How does a binder cover hydrophobic side chains when charged ones lie right beside them? Burying leucine and valine is generally favorable, but burying lysine or aspartate without a partner is costly. This site, on a MarR family winged helix-turn-helix transcriptional regulator from Streptomyces, mixes both kinds across its helices and loops. The binder is a nanobody, numbered sequentially along its chain. Every structure and outcome here comes from computation, not from experiment.

Target: MEPGGLAAEWRPRFLRISQAMRRDTQGLAVTITQGAVLSLLRGGPRSVGELARAEGIRPPSMTQIINRMVELGWVARSGPAVRGSHVEITELGNKVWADVTRERVALLAERMDALSDGDRRTLRAALPVLDKLFGPPIS

Starting nanobody: QVQLQESGGGLVQAGGSLRLSCAASGSDLKDAYMGWYRQAPGKQREFVAISKDKSRFYAGSVKGRFTISRDNAKNTVYLQMNSLEPEDTAVYYCNVYVKAKQYWGQGTQVTVSA

This is the structural model for those sequences.
């Protein structure tokens, strides 16, 4: 199978997946970007620049997102009086991450209820291939 | 769809205590985060304390002085504020986060005089 042909088949399916995930999480008070920031910070403190690069947004936009998350108590800036250089997740942020993760997994599980056991095995077998394509999963 | 009523604010001297209450109605709140944020004049609103399940979370600046508690039968969250300092002067807002939505009260003024 030609890689270009498979990529052409994948593109419309990826767009559908993205739309479905956005629709399913539209009522959540934690935005997709906020959730991604929490997930990244579970691996340790990071600068605003590192977070902005990981999310594909400009540093001033990430600064605004981080300021909001500091107000909410989900993250804190680390180091004495160092504004914007290191961000770390708080105890509350970890709880928020765990609760939101559980809700998003439950929504995905509802979608998977309609699948056969064979379909679920096919999806499971695909997971290592996705890791090869995109790198290790973000927790 | 969730309605919040704060009470208990006022003027107190440094070293004193106050107890804030927030009664919530309009939804099933057993799985809610319920708690308090505050905003001092000219500053951004900041986290104070929040309860979820049996867990209680505090900002570092209030830990050891403030205690959050919750009466699920009354859908009410309380903030016991001890050893108050002038820096605690702010409007205190009740916050409820349930079913992926946040709700805010109108706020209650706490003023701590030297």
């Amino acid at each position: 199978m030609e890689p270009g042909g498979l990529a052409a088949e994948w593109r419309p399916r990826f767009l559908r997946i993205s739309q479905a995930m956005r629709r399913d999480t539209q009522g959540l008070a934690v935005t997709i970007t906020q959730g991604a920031v929490l997930s990244l910070l579970r691996g340790g403190p990071r600068s605003v620049g590192e977070l902005a690069r990981a999310e594909g947004i400009r540093p001033p936009s990430m600064t605004q997102i981080i300021n909001r998350m500091v107000e909410l108590g989900w993250v804190a800036r680390s180091g004495p009086a160092v504004r914007g250089s290191h961000v770390e997740i708080t105890e509350l942020g970890n709880k928020v991450w765990a609760d939101v993760t559980r809700e998003r997994v439950a929504l995905l599980a509802e979608r998977m209820d309609a699948l056969s056991d064979g379909d679920r095995r096919t999806l499971r077998a695909a997971l290592p291939v996705l890791d090869k394509l995109f790198g290790p999963p973000i927790s | 769809q969730v309605q919040l009523q704060e009470s208990g604010g006022g003027l107190v001297q440094a070293g004193g205590s106050l107890r804030l209450s927030c009664a919530a109605s309009g939804s099933d709140l057993k799985d809610a985060y319920m708690g308090w944020y505050r905003q001092a004049p000219g500053k951004q609103r900041e986290f104070v304390a929040i309860s979820k399940d049996k867990s209680r979370f505090y900002a570092g600046s209030v830990k050891g002085r403030f205690t959050i508690s919750r009466d699920n039968a009354k859908n009410t969250v309380y903030l016991q504020m001890n050893s108050l300092e002038p820096e605690d002067t702010a409007v205190y807002y009740c916050n409820v986060y349930v079913k992926a939505k946040q709700y805010w009260g109108q706020g209650t003024q706490v003023t701590v005089s030297a």

At the start, binder Y33, I50 and F57 gather around target L92, while binder K52 and D53 pair with target D99 and K95. Framework residues Y37 and F47 hold the target backbone at L72 and E71, and CDR3 lies against target G27 to A29. Each mutant is compared with the parent sequence, the best design so far. All mutations are in the binder.

What does K52R do in CDR2?

Result: It is predicted to destabilize the complex, and no reliable pose emerges. The lysine forms a salt bridge with target D99 while lying against the like-charged K95. Arginine keeps the charge, but its broader tip may fit this spot poorly.

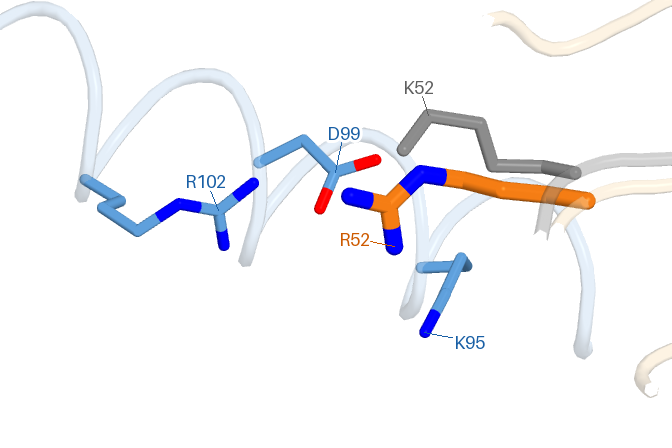
K52R near target K95, D99 and R102, with the old side chain gray, the new one orange and target residues blue. Dashes in these pictures mark polar contacts in a single prediction; only those that persist from model to model count as bonds in the text.

How does the same exchange fare in CDR3, as K99R?

Result: The mutation is predicted to be tolerated, without gain. Lysine grazes target G27, and arginine grazes G27 and L28, so probably neither contributes much. The parent sequence stays.

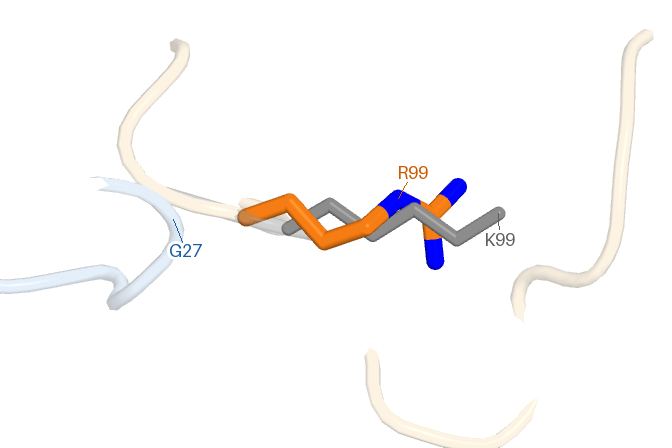
K99R near target G27, with the old binder laid onto the new pose.

What happens with F57V, in CDR2?

Result: The prediction is severely damaging, leaving the pose uncertain. The phenylalanine ring rests on target E91, L92 and K95. Valine is also hydrophobic, but probably too short to span them.

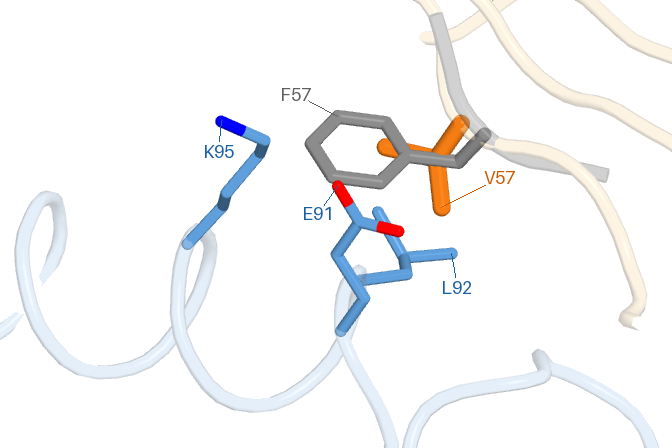
F57V beside target E91, L92 and K95.

What about F57M together with Y33T in CDR1 and K101M in CDR3?

Result: This mutant is predicted to destabilize the complex greatly, and has no dependable pose. It loses the F57 ring and also Y33, which covers target L92, K95 and V96 and hydrogen-bonds to D99. Binder K101 has no steady contact. The lost rings are plausible causes, but their effects cannot be separated.

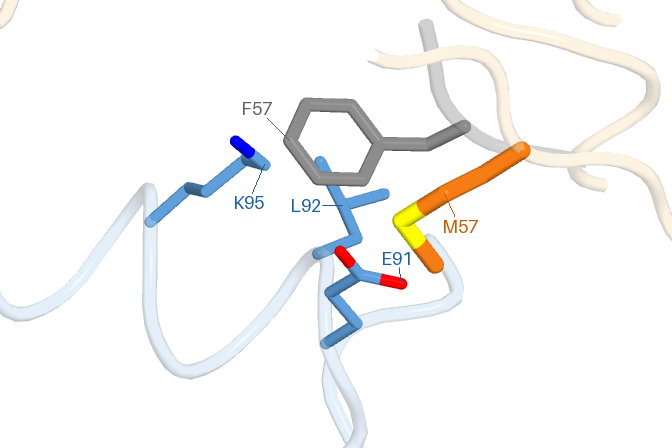
F57M beside target E91, L92 and K95.

How does a larger ring fare, in F57W?

Result: In this parent sequence it is predicted to be highly damaging. With no trustworthy pose, we can only infer that the bulkier indole fails to reproduce phenylalanine's fit against target E91, L92 and K95 in this setting.

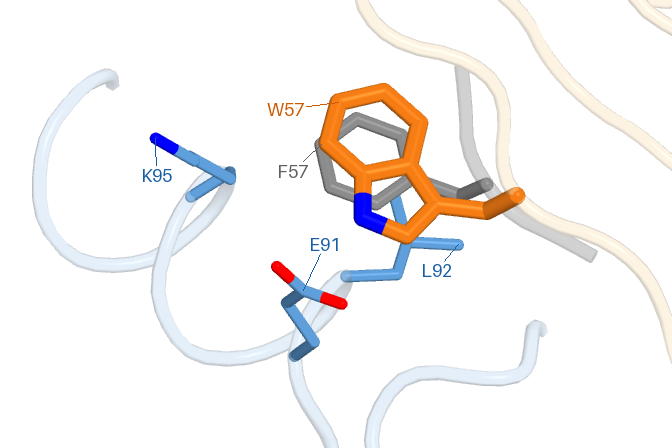
F57W beside target E91, L92 and K95.

What follows from K52Y?

Result: A large destabilization is predicted, and the binder cannot be placed confidently. Tyrosine cannot form lysine's salt bridge with target D99. Since arginine also fares worse, shape probably matters as well as charge.

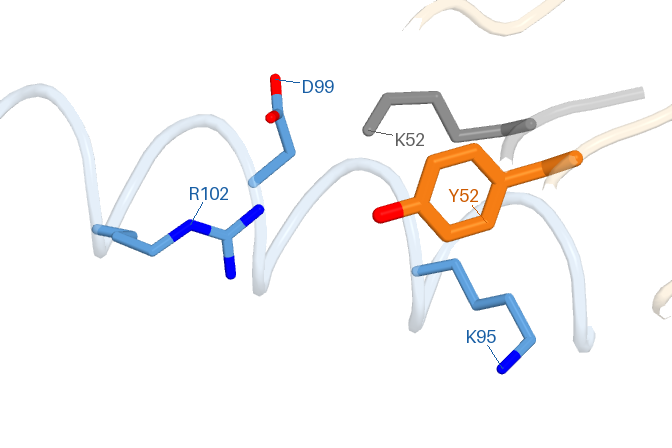
K52Y near target K95, D99 and R102.

What is the effect of I50F, in CDR2?

Result: It is predicted to be very damaging, with no clear pose. Isoleucine sits against target L92, and a rigid ring may crowd the other binder side chains around that leucine.

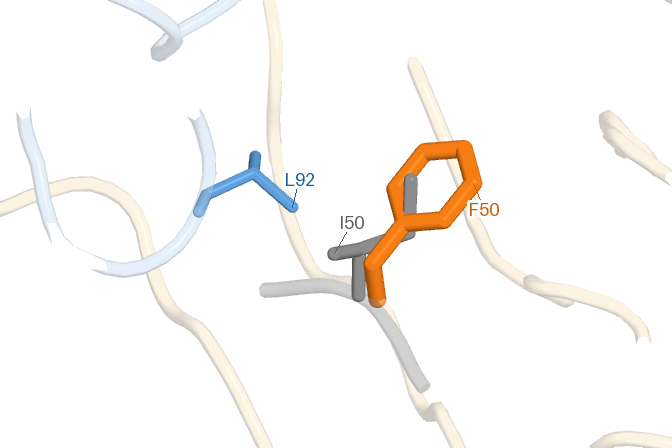
I50F beside target L92.

How does I50L do alongside K99N and Q102V in CDR3?

Result: Together they are predicted to destabilize the complex sharply, and the pose is unresolved. In the parent sequence, K99 only brushes target G27, and Q102 brushes R68 and L72. Altered branching against target L92 may be the cause, but I50L is not tested alone.

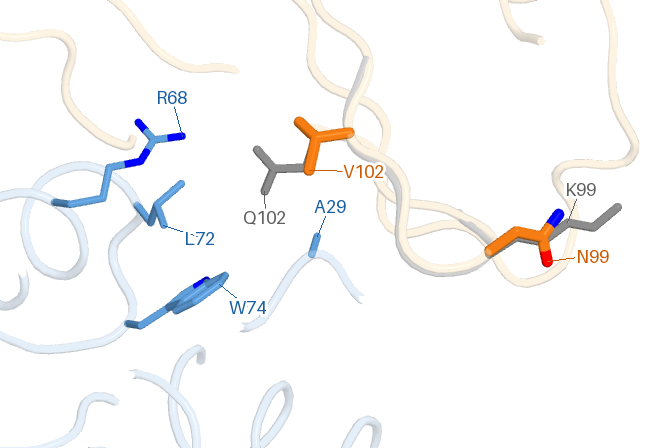
Q102V and K99N near target A29, R68, L72 and W74, with the mutant laid onto the earlier design's pose.

What does Y97M do in CDR3?

Result: This mutation is predicted to be advantageous. Tyrosine rests on target A29, whereas flexible methionine reaches both A29 and V96. Binder Y33 gains hydrogen bonds to the target backbone at K95 and V96, and packs against D99. The salt bridges of binder K52 and D53 disappear, as does binder A100's contact with target G27, so a closer fit seems to outweigh these losses. Y97M enters the parent sequence.

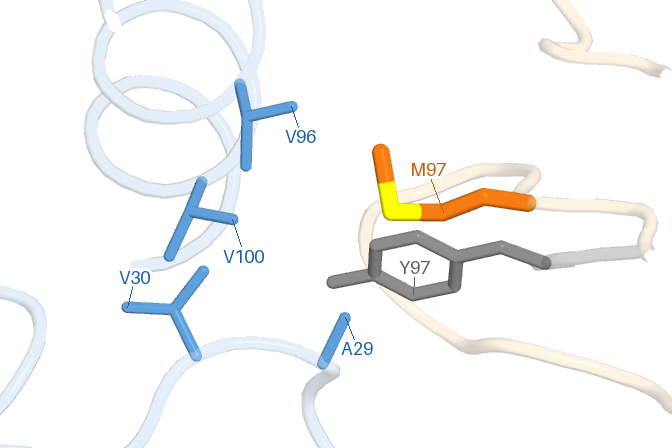
Y97M near target A29, V30, V96 and V100.

What does F57W do with M97 in place?

Result: Now it is predicted to be tolerated, though no better, and F57 stays. Tryptophan covers target E91, L92 and K95 as phenylalanine does and adds a hydrogen bond to E91, while binder Y33 loses its bond to the target V96 backbone. One mutation can fare differently in different backgrounds.

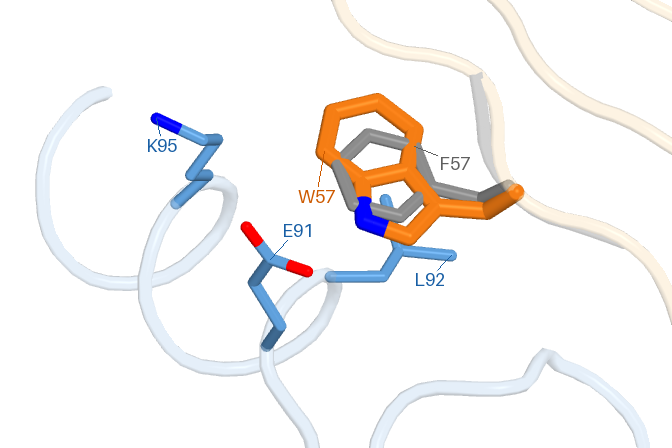
F57W beside target E91, L92 and K95.

What comes of A100L, in CDR3?

Result: Leucine is predicted to stabilize the complex. In the current parent sequence, alanine touches target V100 and E103 and shares a backbone hydrogen bond with A29. Leucine keeps these and reaches target L28, probably burying more hydrophobic surface. Binder K52 regains its salt bridge with target D99 and its place against K95, while binder M97 leaves target V96. A100L is carried forward.

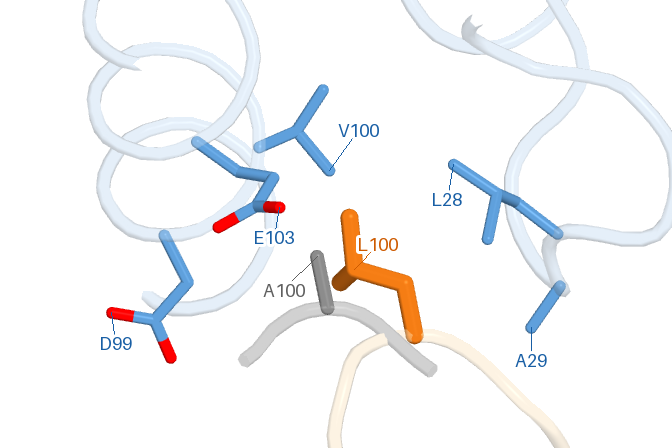
A100L among target L28, A29, D99, V100 and E103.

What about K30S, in CDR1?

Result: The predicted effect is neutral. Neither side chain touches the target steadily, which likely explains the indifference. K30 stays.

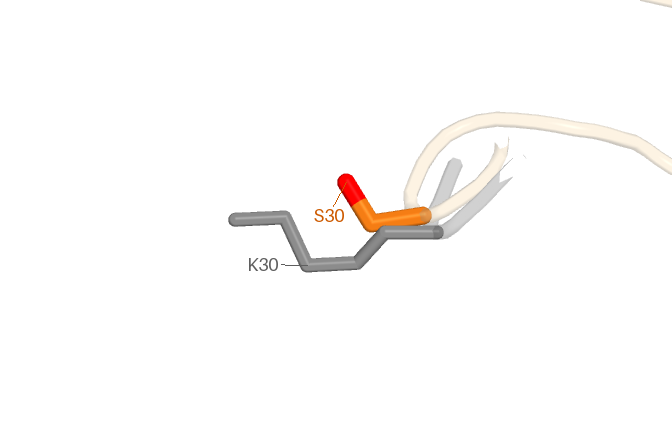
K30S, with no target residue close enough to be drawn.

How does Y33K fare?

Result: It is predicted to be severely damaging, and no convincing pose remains. Tyrosine covers target L92, K95, V96 and D99, hydrogen-bonding to D99 and the K95 backbone. Lysine could in principle pair with D99, but it lacks the broad ring and may repel K95.

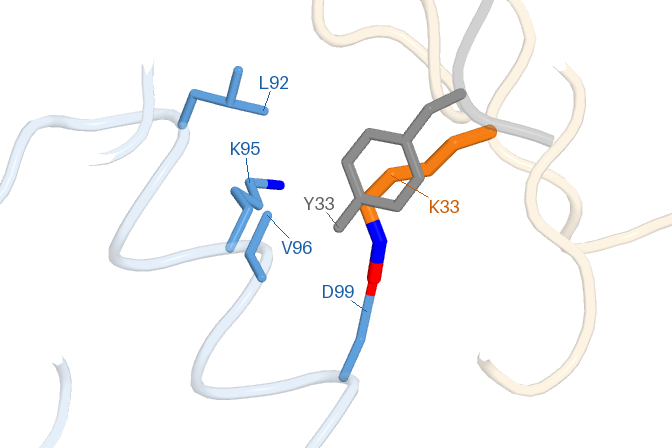
Y33K facing target L92, K95, V96 and D99.

What does K101R do in CDR3?

Result: The complex is predicted to tolerate it, with no clear benefit. Lysine now lies against target L28. Arginine does too, and adds a hydrogen bond to the G27 backbone, while binder K52 is no longer close in charge to target K95. These changes appear too small to matter, and the parent sequence stays.

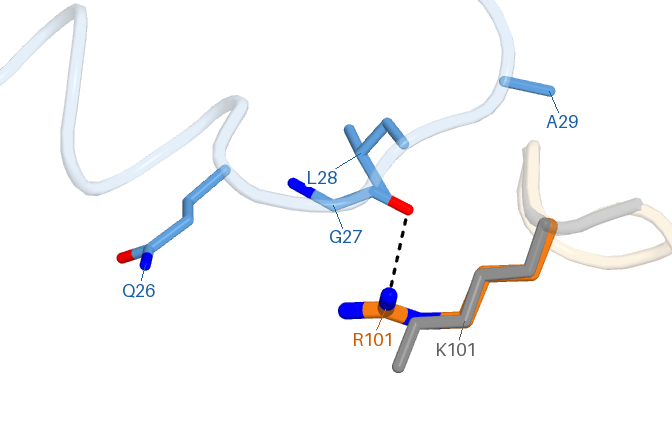
K101R beside target Q26, G27, L28 and A29.

What if K101R is combined with Y33K and I50L?

Result: Strong destabilization is predicted, with the pose in doubt. Both tyrosine and isoleucine are replaced where they meet target L92. Y33K is severely damaging alone and could explain the outcome, so little is learned about I50L.

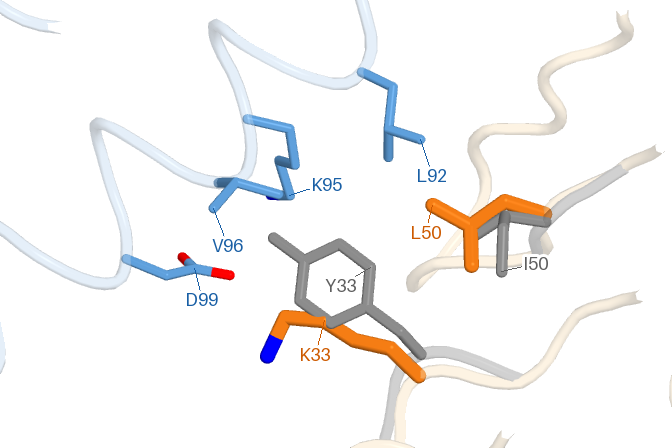
Y33K and I50L near target L92, K95, V96 and D99, with the mutant laid onto the earlier design's pose.

And if K101R is combined with Q102M and, in CDR2, S55D?

Result: This combination is predicted to be advantageous. Serine has no steady contact, but aspartate forms a salt bridge with target K95. Methionine keeps glutamine's contact with target A29 and extends to L72. R101 again lies on target L28 and bonds to the G27 backbone, and the like-charge contact between binder K52 and target K95 disappears. Since K101R alone is neutral, the gain probably involves S55D or Q102M, though neither is isolated. All three are kept.

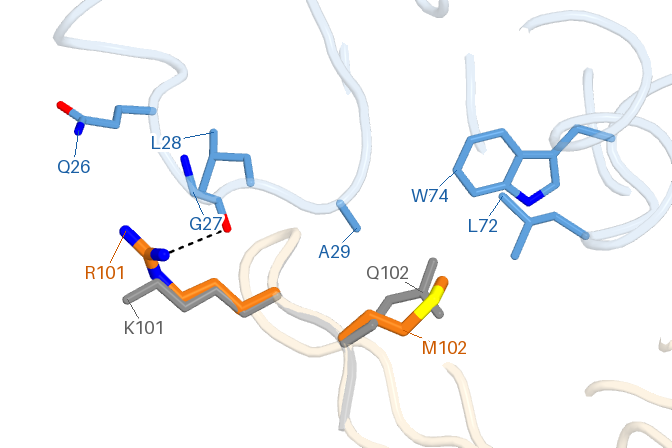
K101R and Q102M near target Q26, G27, L28, A29, L72 and W74.

The best design carries S55D, Y97M, A100L, K101R and Q102M. It is predicted to form a far more favorable complex than the starting nanobody, with a confidently modelled interface.

Final nanobody: QVQLQESGGGLVQAGGSLRLSCAASGSDLKDAYMGWYRQAPGKQREFVAISKDKDRFYAGSVKGRFTISRDNAKNTVYLQMNSLEPEDTAVYYCNVMVKLRMYWGQGTQVTVSA

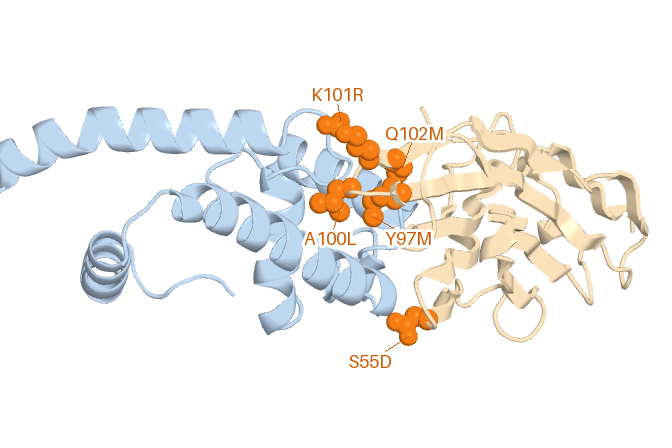
The whole final complex, with the target pale blue, the binder pale orange and side chains that differ from the start as orange spheres.

For this target, the predictions favor surrounding its L92 with binder tyrosine at 33, isoleucine at 50 and an aromatic ring at 57, where phenylalanine is the safer choice. They favor lysine at binder 52 for target D99, and aspartates at 53 and 55 for target K95, although D55 is supported only in combination. In the framework, binder Y37, Q44 and F47 hydrogen-bond to target E71 and L72, but are never varied.

In CDR3, the predictions favor nonaromatic hydrophobic side chains: methionine at 97 against target A29, leucine at 100 against L28 and V100, and, less certainly, methionine at 102 against A29 and L72. Lysine and arginine serve about equally at binder 99 and 101. The changes to avoid, by these predictions, are lysine at 33, phenylalanine at 50, arginine or tyrosine at 52, and valine at 57.